Nanobody substitutions at the surface of a bacterial HNH nuclease domain protein

The target is a bacterial protein containing an HNH nuclease domain, and the chain used here may be just one domain of it. The binder is a 118-residue nanobody (VHH). All structures and effects on binding come from a prediction model, and none has been measured.

Target sequence: MAHQVNRTLLNEPFDQLIVLYVWSKATIIPKHDQNEIRKDRCGAWIKFADYGNVNSEYGWEIDHEKPVAKGGTDDLKNLQPLHWRNNRGKGDNWPDWTCSYKSSK

Starting nanobody: QVQLVEYGGGSVQAGGYLRLSCVASGSLSDLPVVGWYRQAPGKERELVASILLSGLTYYADSVKGRFTISRDNAKNTVYLQMNSLKPEDTAVYYCAAYSSETANTRYWGQGTQVTVSS

A model of the two together, with the target as the first chain:
């Protein structure tokens, strides 16, 4: 049984409070509205409104740092914001993985 | 564990105001994210406002500029000040929070009714 990306341990959508909390972990971009746009740990720009949107240049997802496939859970410390391209590049790789995408800005 | 109790609901005319309180039985410092949801009859529950332990806030577009969320950690209370109320704001309002441990443990209050008359 494969865990789906951007889902809880039980393959349910994350509650919006959790989405906001995970968003707050993303890096603030100076002189930009921190409630609208930030960047993930790889330097990819993400927009809050584009959560879960893989058709957006700024789309992002909640990632389990330790993947569910490797025993990762929904502990808040295990949840991070990743641009959807970086989430795809990470896959189930952990603890060692490499960023796939960084915004040119 | 943590219990959340909402206060301050009631009936008010359109254009009026109410202040809701969400009192936690434990320390708010253990609740990194707290929010207010509402559910009108026949509609899905929606997040109205939330506040992080850091002070960062979020508001739904439908309430932005009219509602203000705040927290007083000394009183273990999160407030929702609701101004310029509209009949569309009529709903049961719920306080919800997540513990610092896991996204799987969400605490809910019992809800408080807000009714806004034309």
């Amino acid at each position: 049984m494969a865990h789906q990306v951007n889902r809880t341990l039980l393959n349910e959508p994350f509650d919006q409070l959790i989405v906001l909390y995970v968003w707050s972990k993303a890096t603030i971009i100076p002189k930009h509205d921190q409630n609208e746009i930030r960047k993930d740990r790889c330097g990819a720009w993400i927009k809050f409104a584009d959560y879960g949107n893989v058709n957006s240049e700024y789309g992002w997802e909640i990632d389990h740092e330790k993947p569910v496939a490797k025993g990762g859970t929904d502990d808040l410390k295990n949840l991070q914001p990743l641009h959807w391209r970086n989430n795809r590049g990470k896959g189930d790789n952990w603890p060692d993985w490499t960023c796939s995408y960084k915004s040119s800005k | 564990q943590v219990q959340l109790v909402e206060y301050g609901g009631g009936s008010v005319q359109a254009g009026g105001y109410l202040r809701l309180s969400c009192v936690a039985s434990g320390s708010l410092s253990d609740l990194p994210v707290v929010g207010w949801y509402r559910q009108a009859p026949g509609k899905e529950r929606e997040l109205v406002a939330s506040i992080l332990l850091s002070g960062l806030t979020y508001y739904a577009d439908s309430v932005k500029g009219r509602f203000t969320i705040s927290r007083d950690n000394a009183k273990n209370t999160v407030y929702l000040q609701m101004n310029s109320l509209k009949p569309e704001d009529t709903a049961v309002y719920y306080c919800a929070a997540y513990s610092s441990e896991t996204a799987n443990t969400r605490y809910w209050g019992q809800g408080t009714q807000v009714t806004v008359s034309s």

The site centers on a target helix that presents Q16, L17, I18, L20, Y21 and S24. Just before it runs a loop carrying T8, L9, L10, F14 and D15, and alongside lie D74 and D75, leading into a helical stretch with L76 and K77. The starting nanobody meets this surface with all three CDRs and framework residues Y37 and L47. Numbering is sequential along each chain and follows no antibody scheme. Each variant is built on, and compared with, the best design so far, which I call the reference.

1. Y58L+Y98F is predicted to be about neutral for binding, relative to the starting design. In CDR2, leucine rests against target L20 and F48 just as the tyrosine does. In CDR3, phenylalanine gives up the hydrogen bond to target D15 but keeps the ring against D15, L17 and I18, while binder A103 picks up target F14. Both hydroxyls look dispensable, although opposing effects could be canceling. The starting design remains the reference.

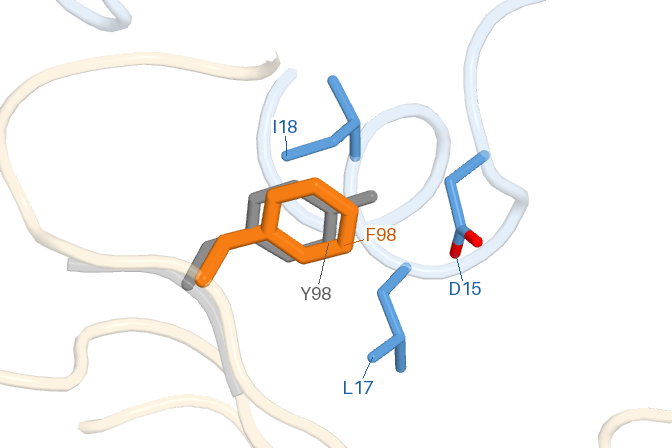
Y98F beside target D15, L17 and I18, with the old side chain gray, the new one orange and target residues blue, as in all the close-ups. Here and below, any dashes link polar atoms that lie close in one sampled model; the discussion ignores those that don't recur across predictions.

2. Our model suggests that S50R+Y98N severely hinders recognition of the target. No reliable pose emerges, so only the old contacts can guide us. S50 in CDR2 just grazes target L17 and L20, a greasy setting for a long, charged arginine, and asparagine cannot supply the ring that Y98 lays on L17 and I18. Either could be responsible.

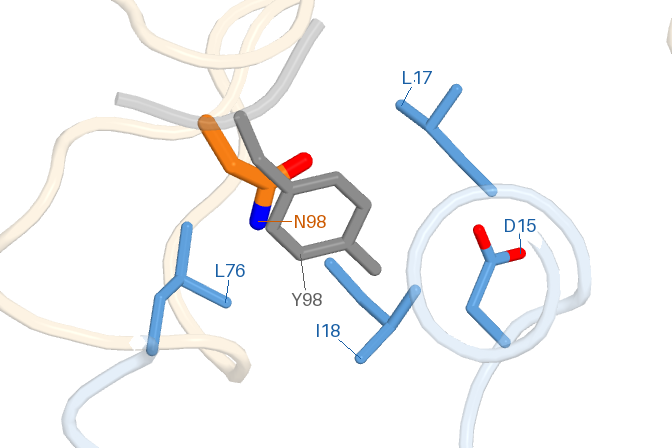
Y98N with target D15, L17, I18 and L76.

3. With E101R+T102R, the binder is expected to bind about as tightly as the reference. In CDR3, E101 makes a backbone hydrogen bond with target L76, and T102 brushes D74, D75 and L76. Neither arginine finds a stable partner, despite the nearby aspartates. I infer that these side chains matter little, and that making the loop more positive is not enough. The reference is unchanged.

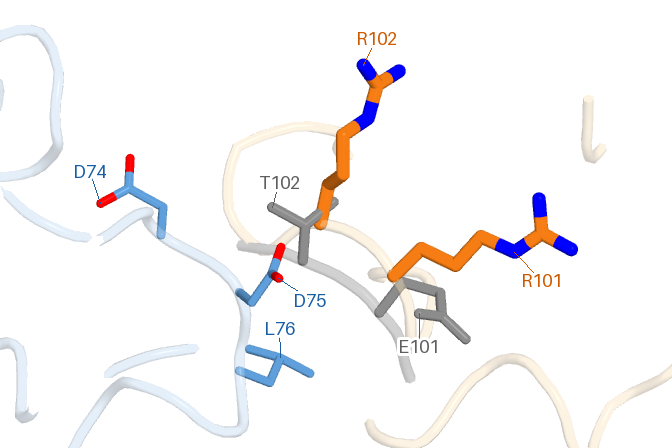
E101R+T102R near target D74, D75 and L76.

4. P32G+Y98K is predicted to be strongly detrimental to binding. P32 in CDR1 sits against target Y21, which glycine scarcely reaches, and removing proline may also loosen the loop. K98 forms a salt bridge with target D15 and still lies along L17 and I18. That ion pair does not rescue the variant, perhaps because a flexible, charged chain covers hydrophobic residues less well than a ring.

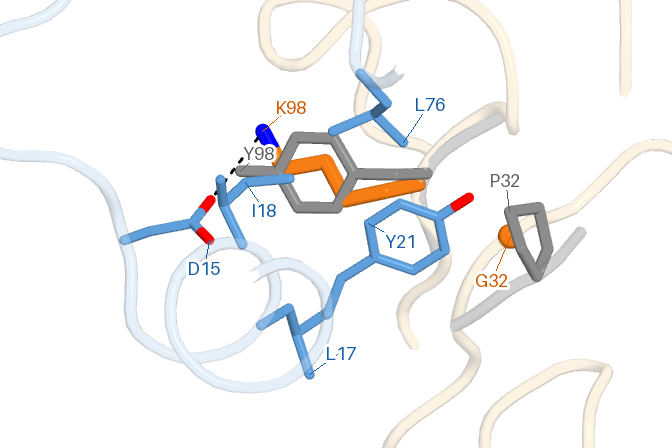
P32G+Y98K with target D15, L17, I18, Y21 and L76.

5. The model suggests that V33K+V34W greatly weakens recognition. V33 in CDR1 nestles against target L17 and Y21, whereas V34 has only a glancing contact with L17. The variant cannot be docked with confidence. A lysine at the hydrophobic contact is a plausible culprit, but this pair alone cannot separate it from the tryptophan.

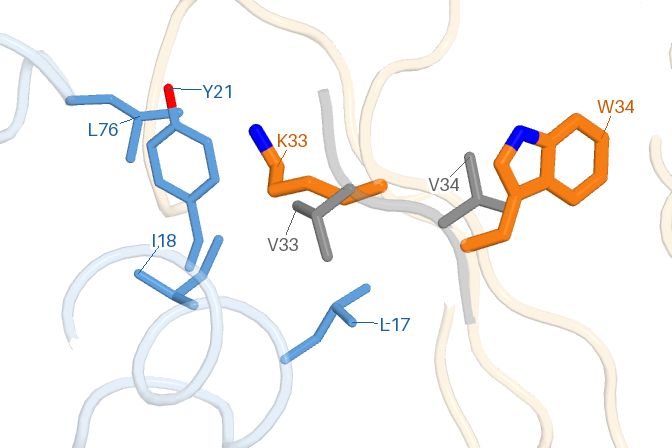
V33K+V34W with target L17, I18, Y21 and L76.

6. With Y58R+A96Y, the binder is expected to bind far less tightly, and again there is no dependable pose. Y58 covers target L20 and F48, where leucine served in variant 1, so arginine may be too polar. A96, at the base of CDR3, lies just within reach of target L17 and may have no room for an aromatic ring.

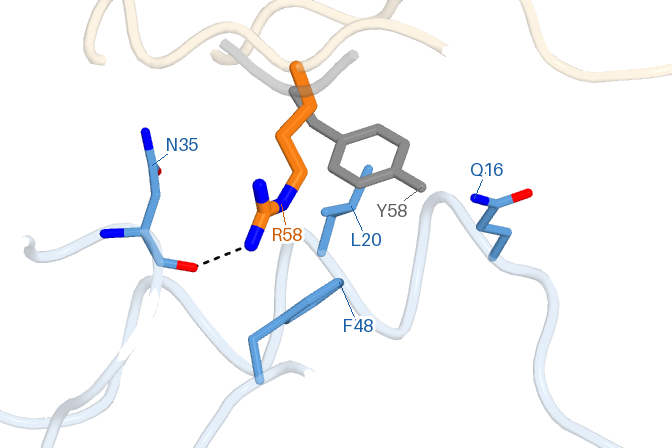
Y58R with target Q16, L20, N35 and F48.

7. S100R+E101T is likely to be neutral for binding in these predictions. S100 in CDR3 skims target L76, and the arginine instead skims Y21. T101 loses the backbone hydrogen bond to L76 and makes no lasting contact. As in variant 3, this part of the loop accepts change without apparent benefit, and the starting design stays the reference.

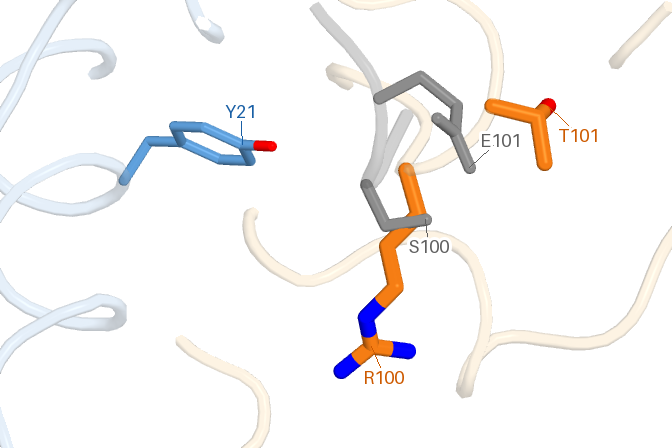
S100R+E101T near target Y21, with the old binder superposed on the new pose.

8. Our model suggests that Y98F+T102S enhances recognition. F98 keeps its packing on target D15, L17 and I18 without the hydrogen bond, and S102, like the threonine, makes only marginal contact near D74 and L76. The gains lie elsewhere: binder P32 meets target L76, S100 forms a backbone hydrogen bond with L76, and A103 reaches F14. CDR3 seems to settle differently against the target. Since Y98F was also part of neutral variant 1, the credit stays with the pair, which is carried forward as the new reference.

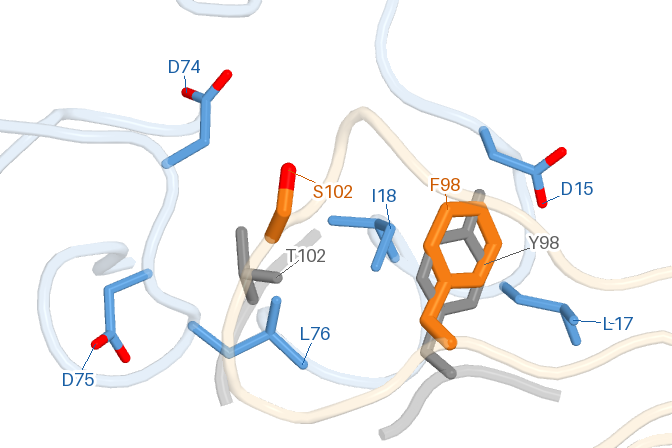
Y98F+T102S with target D15, L17, I18, D74, D75 and L76.

9. With E101K+N104K, the binder is expected to bind less tightly. In the new reference, N104 in CDR3 hydrogen-bonds to target T8 and D74 and lies against T8 and L10. Lysine retains only packing on D74, with no salt bridge. Position 101 is peripheral before and after, but the contacts of binder P32 and S100 with target L76 disappear. Losing the hold on both flanking target segments probably explains the decline.

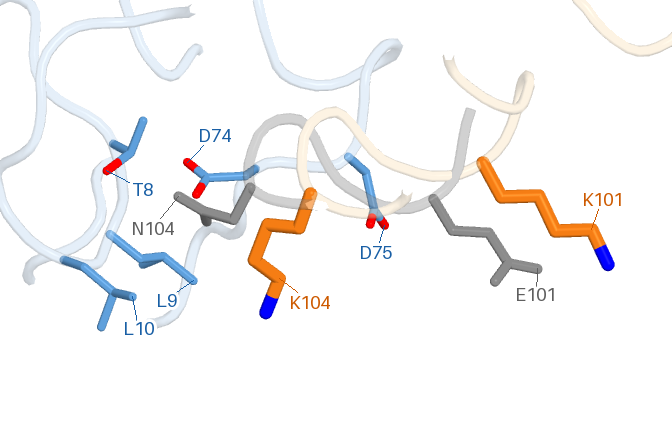
E101K+N104K with target T8, L9, L10, D74 and D75.

10. A96M+A97W is predicted to be highly detrimental relative to the reference. Methionine turns a faint contact with target L17 into real packing, while position 97 has no consistent target contact as alanine or tryptophan. Farther along, binder N104 loses its hydrogen bond to T8 and its packing on L10. Bulk at the base of CDR3 may displace the rest of the loop.

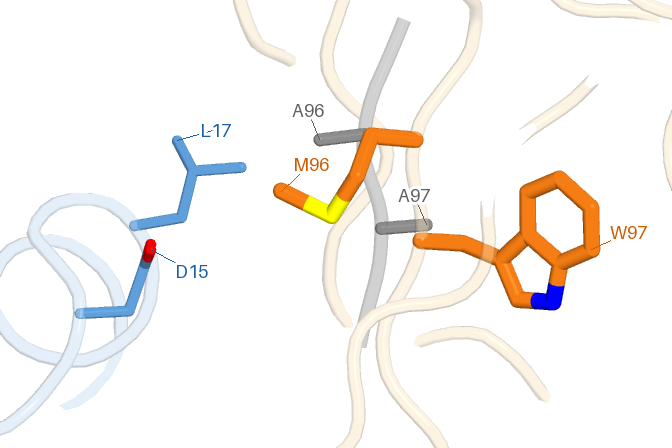
A96M+A97W near target D15 and L17.

11. The model suggests that V33I+F98R badly impairs recognition. Isoleucine touches target L17 and Y21 as valine does, and R98 makes a salt bridge with D15 while lying on L17 and I18. However, binder Y37 loses its own hydrogen bond to D15, and N104 lets go of T8. As with lysine in variant 4, the new ion pair accompanies a worse prediction, here possibly by disturbing an existing partner of D15.

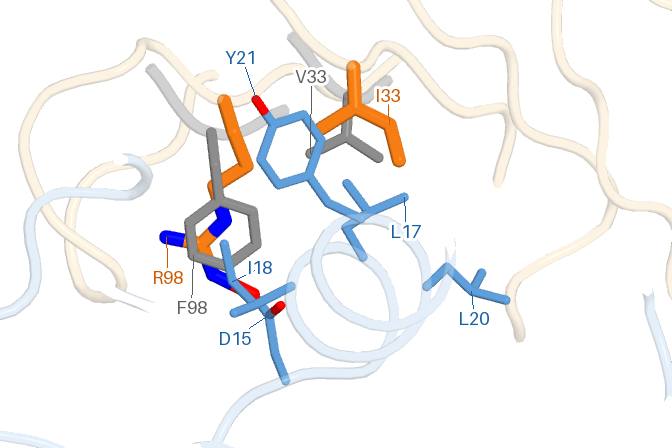
V33I+F98R with target D15, L17, I18, L20 and Y21.

12. With F98R+R106N, the binder is expected to bind less tightly. This time R98 lies on target I18 and L76, leaving D15 and L17. Near the end of CDR3, the salt bridge from R106 to D15 becomes a hydrogen bond from asparagine. Binder S102 gains contact with D75, but A103 loses its packing on F14 and I18 and its backbone bond to D74. The loop appears to trade a well-seated arrangement for a poorer one.

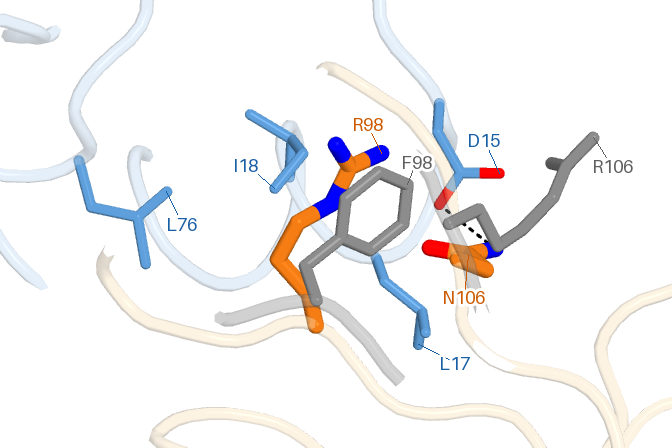
F98R+R106N with target D15, L17, I18 and L76.

13. V33S+F98R is predicted to be very damaging to binding, and no credible pose remains. Both original residues lie on target L17, with V33 also covering Y21 and F98 covering D15 and I18. Making both polar presumably leaves the hydrophobic face of the helix without a matching surface.

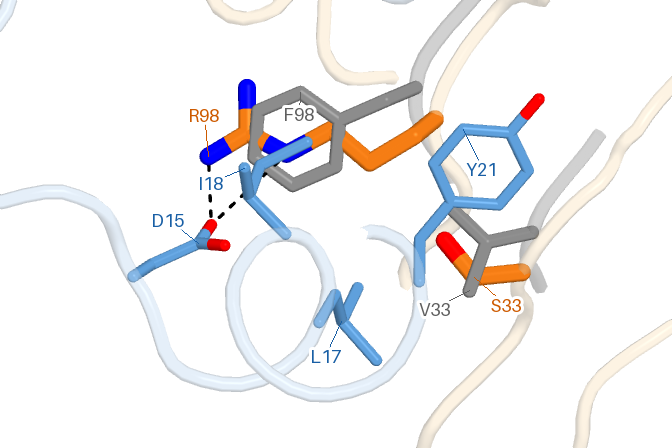
V33S+F98R with target D15, L17, I18 and Y21.

14. Our model suggests that F98S+S102H hinders recognition. Serine only just reaches target L17 and I18, where the ring packs fully, and H102 remains marginal beside D74 and D75. Binder N104 also loses its bond to T8 and its contact with L10. Lost hydrophobic cover at 98 is the simplest reading, though the histidine may contribute.

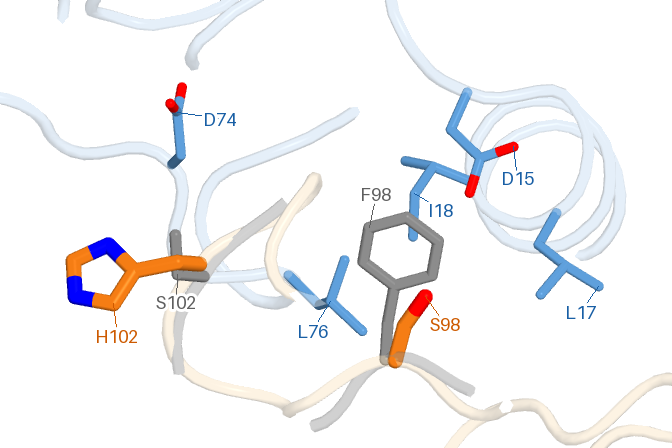
F98S+S102H with target D15, L17, I18, D74 and L76.

15. With S50I+A96M, binding is expected to be much weaker. Both larger side chains now press on target L17, which their predecessors hardly reach, and binder A103 gains L76. But framework residues Y37 and L47 lose L17, and Y37 loses its hydrogen bond to D15. I read this as overfilling: extra bulk around L17 seems to push the helix off the framework, even when that bulk is hydrophobic.

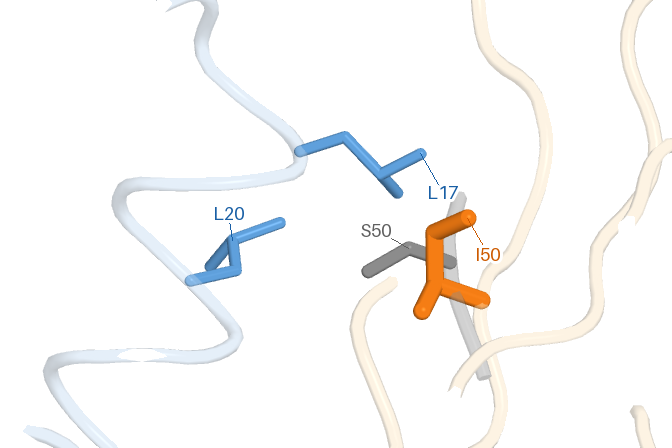
S50I beside target L17 and L20.

16. V33F+N104Y is predicted to be strongly unfavorable for binding. F33 adds target L20 to the valine's contacts with L17 and Y21, but binder P32 and L52 both lose Y21, and P32 loses L76. Y104 hydrogen-bonds to D74 and the backbone of L10 and packs on both, giving up T8. Those contacts look reasonable, so I suspect that the ring at 33 crowds its neighbors, although the pair does not prove it.

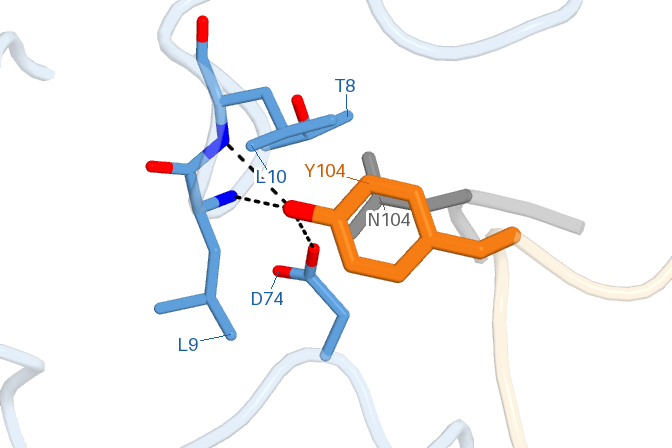
N104Y with target T8, L9, L10 and D74.

17. The model suggests that V34W+N104R improves recognition. Arginine replaces the asparagine's hydrogen bonds with a salt bridge to target D74 and stretches along T8, L9 and L10. Its reach and broad guanidinium group may allow what lysine did not achieve in variant 9. W34, like valine, only grazes L17, so any contribution from it is probably indirect; its acceptance here points to V33K as the trouble in variant 5. Although P32 loses target L76 and A103 loses side-on packing against D74, the pair becomes the new reference.

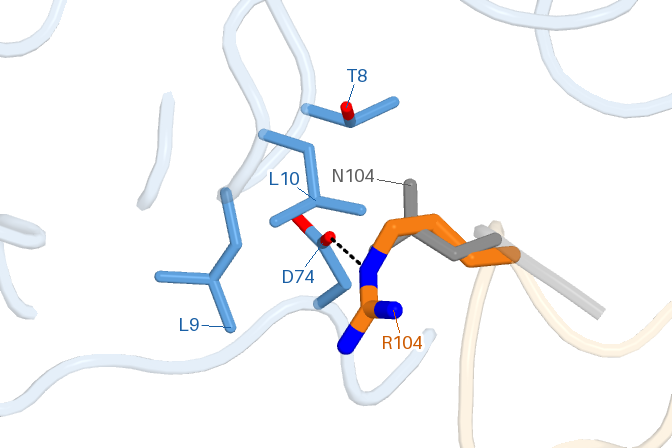
N104R with target T8, L9, L10 and D74.

18. With L52F+S100W, the binder is expected to bind more tightly. In CDR2, L52 by now packs only on target Y21, whereas phenylalanine spans L20, Y21 and S24. W100 preserves the backbone hydrogen bond to L76 and adds packing against K77, whose aliphatic stem is a good partner for an indole. Binder P32 loses Y21. Both rings seem to extend the interface at its edges, where there is room, and they are carried forward together.

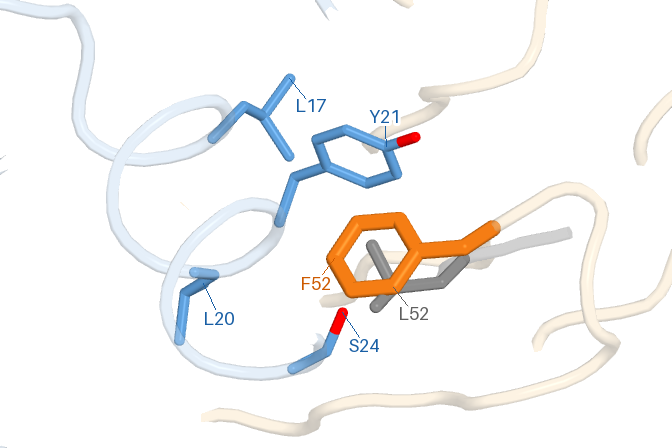
L52F with target L17, L20, Y21 and S24.

19. V33A+S99E is predicted to be sharply detrimental relative to the reference. Alanine keeps target L17 but no longer reaches Y21, and position 99 in CDR3 merely brushes L76 before and after. Binder P32 and W100 gain L76 and A103 regains D74, but Y37 loses L17, W100 loses K77 and R104 loses T8. A gap at 33 may let the interface shift, and a glutamate may also be unwelcome near this acidic region.

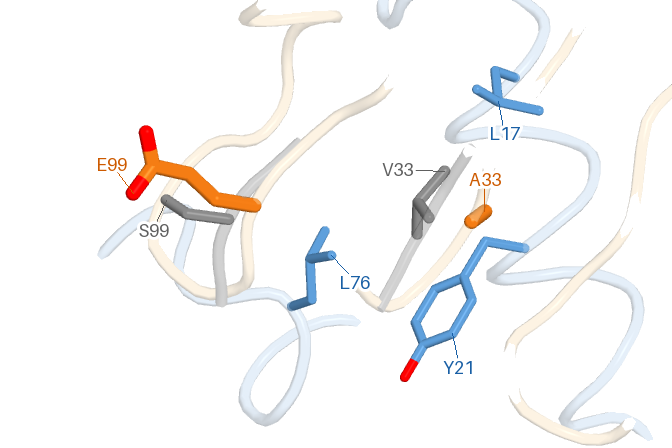
V33A+S99E with target L17, Y21 and L76.

The best design overall is variant 18, which carries V34W+L52F+Y98F+S100W+T102S+N104R. It is predicted to bind far better than the starting nanobody, with a confidently modeled interface.

Final nanobody: QVQLVEYGGGSVQAGGYLRLSCVASGSLSDLPVWGWYRQAPGKERELVASIFLSGLTYYADSVKGRFTISRDNAKNTVYLQMNSLKPEDTAVYYCAAFSWESARTRYWGQGTQVTVSS

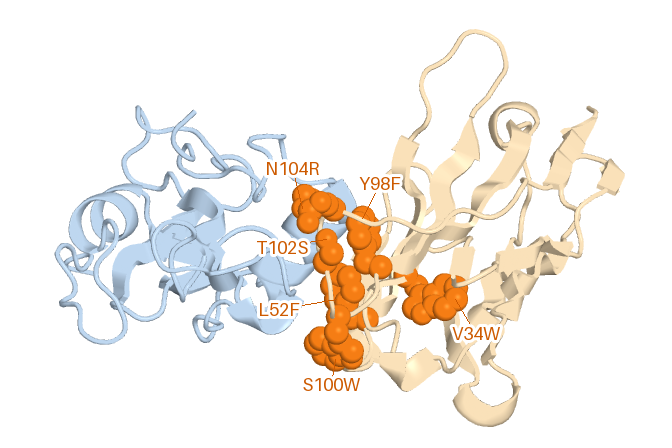
The final complex, with the target pale blue, the binder pale orange and side chains that differ from the start as orange spheres.

The predictions favor a closely fitted hydrophobic surface over target L17, I18, L20 and Y21, supplied by binder V33, L47, F52, Y58 and F98 together with Y37. Position 33 appears to need valine's size and character, since every variant with a smaller, larger or polar residue there fares much worse. Position 98 favors an aromatic ring, with or without a hydroxyl, and 58 appears to accept leucine. Target D15 is best served by a hydrogen bond from Y37 and a salt bridge from R106.

At the margins, the favored design lays aromatic rings at 52 and 100, the latter against target K77. Its CDR3 backbone bonds to L76 and D74, a small A103 sits against F14 and I18, and R104 pairs with D74 while lying along T8 and L10. Positions 101 and 102 seem comparatively permissive, and 34 accommodates tryptophan. The predictions argue against bulk at 50 and 96, against charged or small polar residues at 33 and 98, and against expecting a gain from positive charge simply because an aspartate is near. Because all substitutions came in pairs, these preferences for individual positions remain inferences.